# Changes to a minibinder against a Lachnospiraceae HTH domain-containing protein

The target was an HTH domain-containing protein from Lachnospiraceae.

Target sequence: MLGGITPKANKKERAKQLIYELAETNSVVKSEDIVNLAEEKGISKRTLENAKKELGIKGKRIGESWYWKLDEIVKP

Starting binder sequence: SKSLEEIYEELESRRFHANVALEEYLDEDEIDELVKIAAAGKGAKAEKLAKKYNPKNAKEIVQLITKVVKLEKLIEEVKKLIAQ

Predicted structure:
């Protein structure tokens, strides 16, 4: 099942599900990549950033890029 | 003597809290629209739409939208400094 997201989930809940899916296989993700992926799915950068903050995700700089640390997220 | 990373996190926290306050009055699409309009320098249009969407709270909405616009600009500036 490609979605796994209920048809009536608001955009912030969809953003959280996207983050949970990425966290299954990634401990860190480049910020630009997750923003681009979210926008392809109709989720604004602002909504994604709000989901990030609600999940307690920290951003950090690695080299020239910003990354999100996904390793401590507790999935429901 | 705060680091740039600490300043970034404080600004993000303030942006987030302003957005939570906005969510008491508006849905996500309305917030996105108002922030975009205000960031483009169209404050009068943003105020008109805030009154349309939630007339009772329009003054507070405009204040919060203005705060979000300023914080988002500052956050982007700090991110550029950190990336240098």
């Amino acid at each position: 099942m490609l979605g796994g997201i209920t048809p009536k989930a608001n955009k912030k809940e969809r953003a959280k599900q996207l983050i949970y899916e990425l966290a299954e296989t990634n401990s860190v993700v480049k910020s630009e990549d997750i923003v681009n992926l979210a926008e392809e799915k109709g989720i604004s950068k602002r909504t994604l950033e709000n989901a990030k903050k609600e999940l307690g995700i920290k951003g950090k700089r690695i080299g020239e890029s910003w990354y999100w640390k996904l390793d401590e997220i507790v999935k429901p | 003597s705060k680091s740039l990373e600490e300043i970034y996190e404080e600004l993000e926290s303030r942006r987030f809290h302003a957005n939570v306050a906005l969510e008491e009055y508006l849905d996500e699409d309305e917030i996105d629209e108002l922030v975009k309009i205000a960031a483009a320098g169209k404050g009068a249009k943003a105020e008109k739409l805030a009154k349309k969407y939630n007339p009772k709270n329009a003054k507070e909405i405009v204040q919060l939208i203005t705060k979000v616009v300023k914080l988002e600009k500052l956050i982007e500036e700090v991110k550029k400094l950190i990336a240098q």

All structures and binding outcomes described here were predicted from computer models, not measured.

## Step 1: S13Y + E23T

With S13Y + E23T in place, the binder was predicted to fall far short of the working design, at this point the starting sequence. Both positions lay in helix 1, where Ser13 had grazed the target's Lys53 and Glu23 had formed a salt bridge with its Lys12. The variant could not be placed reliably on the target. Loss of the charge pair or the bulk of tyrosine may have been responsible, and both changes were dropped.

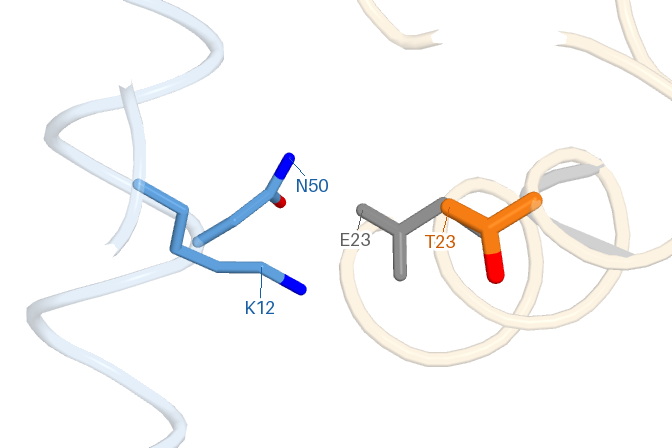
E23T overlaid on the earlier pose with target Lys12 and Asn50, showing the old side chain in gray, the new in orange and target residues in blue. Throughout, dashed lines are the polar contacts of just the one model drawn; the description keeps to bonds found in a majority of the models.

## Step 2: G43A

When G43A was made, the binder was expected to bind about equally well. Neither glycine nor alanine at this helix 3 position kept any steady contact with the target. Alanine generally suits a helix better, but that brought no evident advantage, and Gly43 stayed.

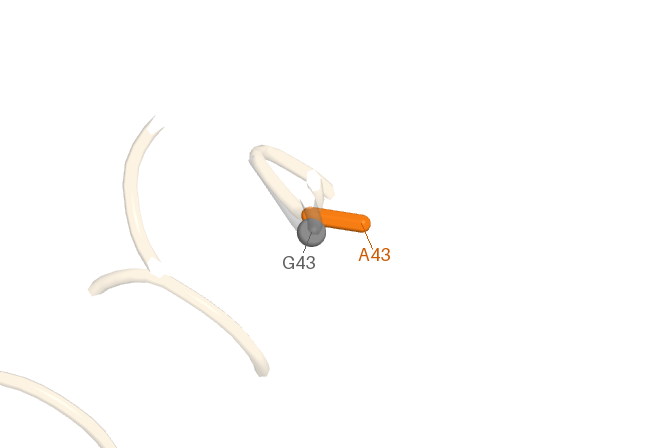
G43A, with no target residue near enough to be drawn.

## Step 3: E28M + D32W

Once the binder took on E28M + D32W, its predicted engagement was severely impaired. In helix 2, Glu28 had rested against the target's Lys11 and hydrogen-bonded to the backbone of Lys11 and Lys12. Binder Asp32 had made a hydrogen bond to Ser44 and a salt bridge with Arg46. The variant had no dependable binding mode, plausibly because hydrophobic side chains could not replace carboxylates on so polar a surface. Neither change could be blamed individually, and neither was kept.

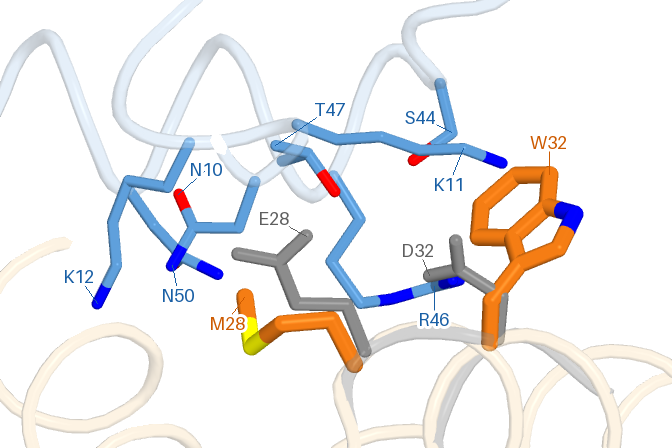
E28M + D32W overlaid on the earlier pose, with target Asn10, Lys11, Lys12, Ser44, Arg46, Thr47 and Asn50.

## Step 4: E12G

On E12G, the prediction was that binding went sharply down. The binder's Glu12, in helix 1, had sat close to the like-charged Glu49 of the target, yet removing this apparent repulsion left the model without a trustworthy pose. The contacts did not explain the loss, although glycine can weaken a helix. Glu12 was retained.

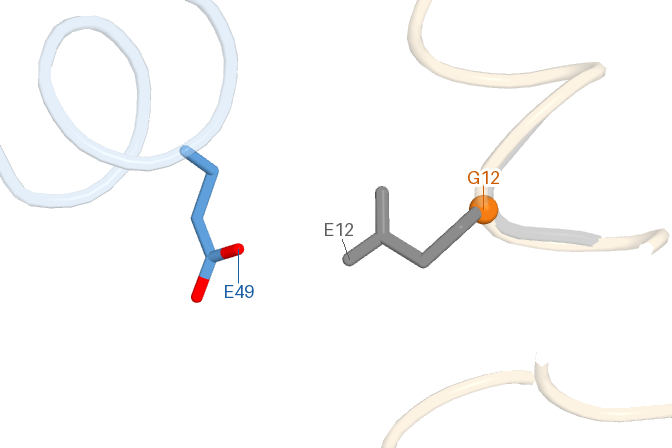
E12G overlaid on the earlier pose, with target Glu49.

## Step 5: N19D

Introduced into helix 1, N19D was a neutral change for predicted binding. Asn19 had lain against the target's Asn50. Aspartate hydrogen-bonded to that residue and also met Arg46, forming a salt bridge, while binder Asp27 came to rest on target Lys8. The cost of stripping water from a new charge may have offset these additions. The working design kept Asn19.

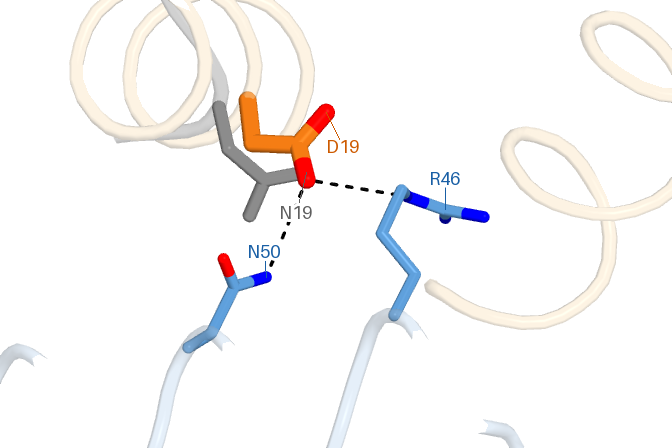
N19D with target Arg46 and Asn50.

## Step 6: Y8E

With Y8E in place, the binder appeared in the model to underperform the working design by a wide margin. Tyr8, in helix 1, had packed against Trp66 on a target strand, and with glutamate no convincing complex emerged. A charged side chain was probably a poor substitute for an aromatic ring beside the broad face of tryptophan. The change was discarded.

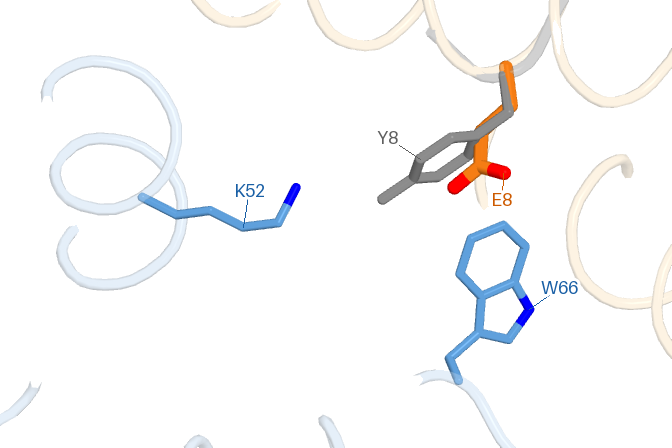
Y8E overlaid on the earlier pose, with target Lys52 and Trp66.

## Step 7: E9Q

When E9Q was made, the binder was predicted to bind far worse. Glu9 of helix 1 had only brushed the target's Lys53 and Gly59, but the glutamine variant could not be docked with confidence. Such light contacts hardly accounted for the result. Since glutamine keeps the shape of glutamate without its charge, attraction to Lys53 may have mattered, and Glu9 remained.

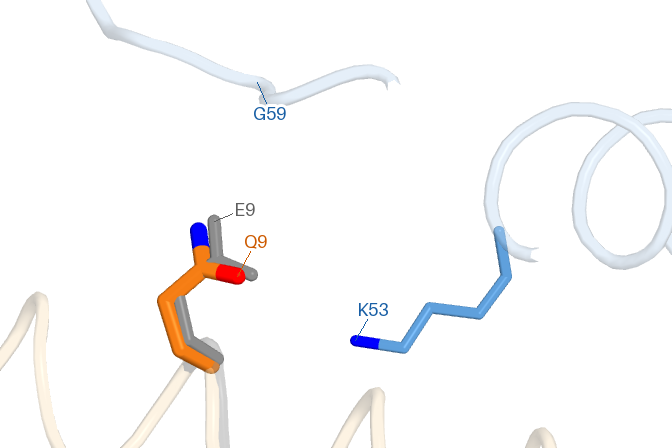
E9Q overlaid on the earlier pose, with target Lys53 and Gly59.

## Step 8: E12K

After the binder took on E12K, its modelled engagement was greatly weakened. In principle, lysine in helix 1 could have paired with the target's Glu49, but the placement of the binder became uncertain. Both removal and reversal of this charge had now fared badly. One reading was that Glu12 suited the wider, lysine-rich target surface despite its acidic neighbor. It was left in place.

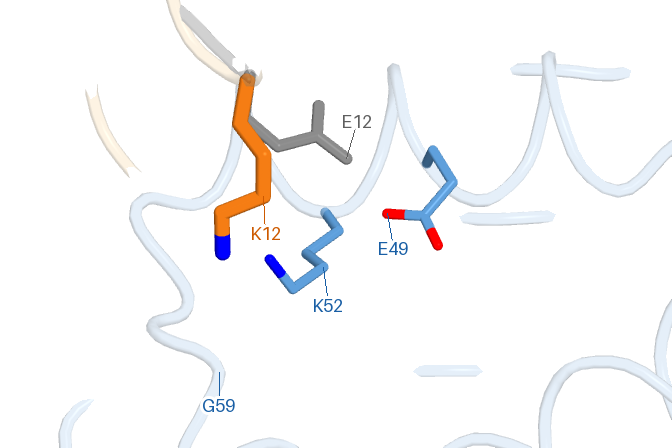
E12K overlaid on the earlier pose, with target Glu49, Lys52 and Gly59.

## Step 9: A83L

For A83L, computed binding went up by a large margin. Near the end of helix 4, Ala83 had hydrogen-bonded through its backbone to the target's Arg61. Leucine gave up that bond and nestled against Arg61 and Ser65. Its larger nonpolar side chain probably covered strand surface that alanine could not reach, including the aliphatic stem of the arginine. A83L entered the working design.

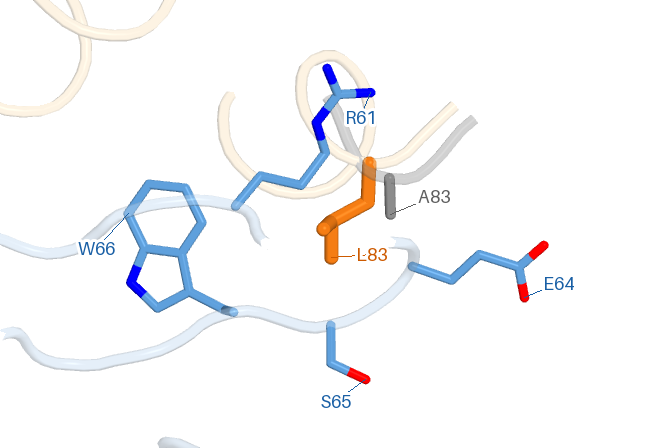
A83L with target Arg61, Glu64, Ser65 and Trp66.

## Step 10: S13P + E23F

Introduced into the Leu83 design, S13P + E23F was a major setback for predicted binding. The model found no reliable arrangement of the two chains. Proline, replacing the serine beside target Lys53, may have distorted helix 1, while phenylalanine could not sustain the salt bridge from Glu23 to target Lys12. As in step 1, the effects could not be separated, and the pair was set aside.

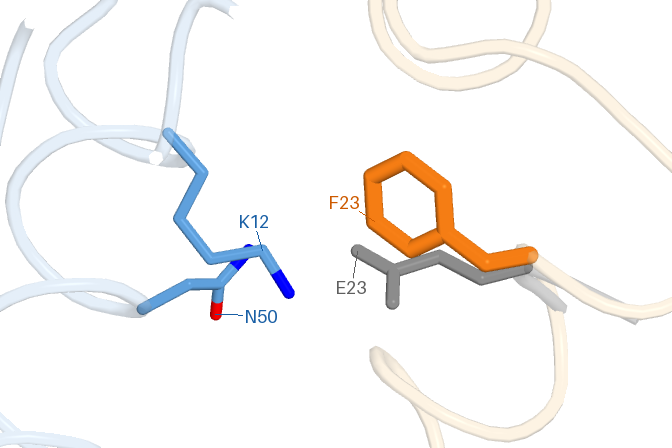
E23F overlaid on the earlier pose, with target Lys12 and Asn50.

## Step 11: F16M

With F16M in place, the binder was computed to trail the working design badly. Methionine touched the same target residues from helix 1 as phenylalanine had: Asn50, Lys53 and Glu54. Elsewhere, binder Glu12 came against Lys53, and binder Asn19 lost its packing against Asn50. These shifts said little about the size of the loss, but a rigid, flat ring may have fitted the target helix better than a flexible chain. Phe16 was retained.

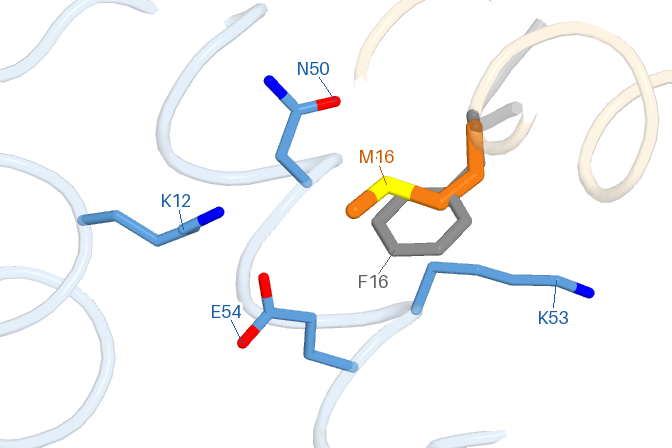
F16M with target Lys12, Asn50, Lys53 and Glu54.

## Step 12: S13N + E28D

When S13N + E28D was made, the binder was expected to bind better. In helix 1, Asn13 hydrogen-bonded to the target's Lys53, which serine had only skimmed. In helix 2, the shorter Asp28 left the target's Lys11 and Lys12 for new partners, forming a salt bridge and a backbone hydrogen bond with Arg46 and a hydrogen bond with Thr47.

The binder's contacts with Arg46 also rearranged. Asn19 gained a hydrogen bond and Ile31 gained packing, while Val35 lost its contact and Glu72 its salt bridge. The new polar network may have fitted more closely, though neither change could be credited alone. Both were carried forward.

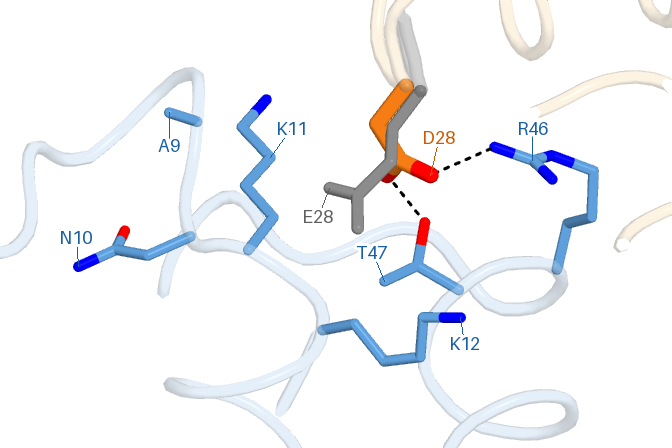
E28D with target Ala9, Asn10, Lys11, Lys12, Arg46 and Thr47.

## Step 13: D28M

When the binder took on D28M, its predicted engagement fell steeply. Methionine still lay against the target's Arg46 and Thr47, but without the salt bridge or hydrogen bonds of aspartate. Binder Val35 and Glu72 returned to Arg46, while Asn19 and Ile31 lost their hold on it. This single change suggested that position 28 needed polar bonding more than bulk, consistent with step 3. Asp28 stayed.

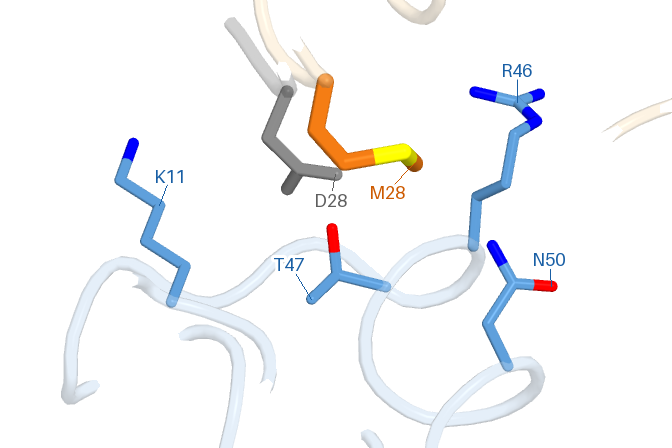
D28M with target Lys11, Arg46, Thr47 and Asn50.

## Step 14: N13T + I31V

For N13T + I31V, modelled binding went down. Thr13 in helix 1 still hydrogen-bonded to target Lys53, and Val31 in helix 2 still touched Arg46. Binder Tyr8 gained a hydrogen bond to Trp66, and binder Glu12 exchanged its proximity to Glu49 for a salt bridge with Lys52. Binder Arg15 traded its hydrogen bond to Asn50 for a salt bridge with Glu49. These largely attractive contacts did not explain the decline, and neither change was adopted.

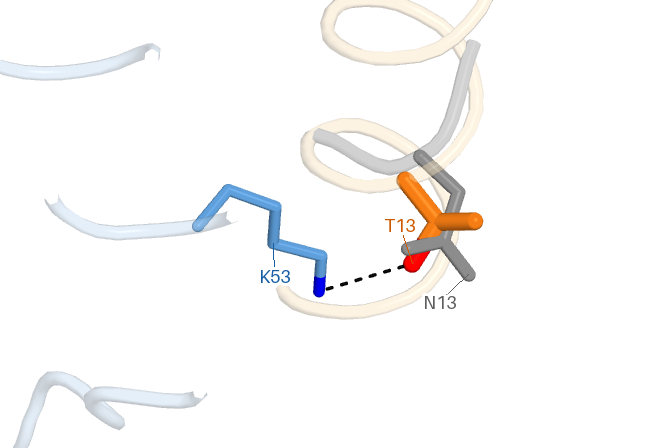
N13T with target Lys53.

## Step 15: R15L

Introduced into helix 1, R15L proved a large setback for computed binding. Arg15 had lain along the target's Glu49 and hydrogen-bonded to Asn50, whereas leucine made no lasting contact. Binder Asn19 and Glu23 picked up hydrogen bonds to Asn50, apparently without compensating. The site probably called for the reach and polar tip of arginine, which was kept.

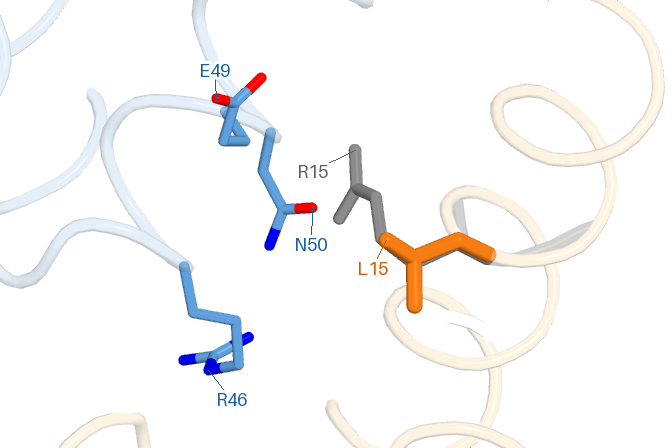
R15L with target Arg46, Glu49 and Asn50.

## Step 16: D27S

With D27S in place, the binder appeared to match the working design in predicted binding. Neither aspartate nor serine at this loop position held a steady contact with the target, which likely explained the tolerance. The working design retained Asp27.

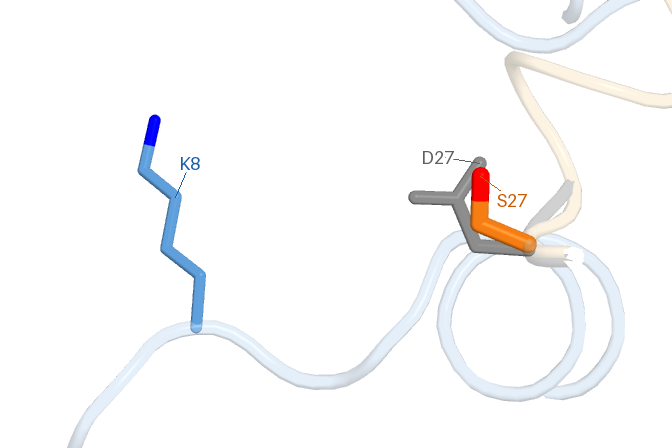
D27S with target Lys8.

## The final design and what the target favored

The best design overall carried S13N + E28D + A83L. It was predicted to bind far better than the starting sequence, with a confidently modelled interface.

Final binder sequence: SKSLEEIYEELENRRFHANVALEEYLDDDEIDELVKIAAAGKGAKAEKLAKKYNPKNAKEIVQLITKVVKLEKLIEEVKKLILQ

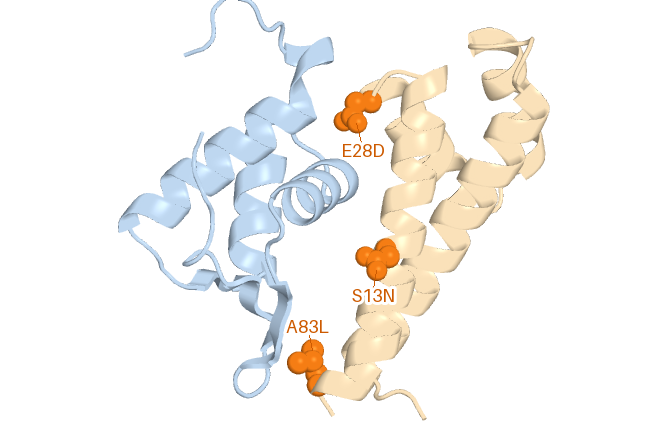
The final complex, with the target in pale blue, the binder in pale orange and side chains that differ from the start as orange spheres.

The predictions favored acidic binder residues opposite the target's basic ones. Asp28, bonded to Arg46 and Thr47, had direct support from a single change, as did Glu9, which formed a salt bridge with Lys53 in the final model. Glu23, facing Lys12, and Asp32, facing Ser44 and Arg46, were changed only in pairs, so their importance was less certain. The salt bridges from binder Asp29 to Lys11 and from Glu76 to Lys45 went untested.

Shape appeared to matter alongside charge. The models preferred aromatic Tyr8 against the target's Trp66, Phe16 against Asn50, Lys53 and Glu54, and the larger nonpolar Leu83 against Arg61 and Ser65. They also favored long, polar Arg15 at Glu49 and Asn50, while Asn13 at Lys53 and Ile31 at Arg46 were supported only in combination with other changes.

The predictions argued against replacing bonded polar residues with hydrophobic ones, giving up the aromatic rings, or altering binder Glu12 merely because a like charge lay nearby. They showed no clear gain from an added charge at binder position 19, or from the changes tried at positions 27 and 43, which made no steady contact with the target.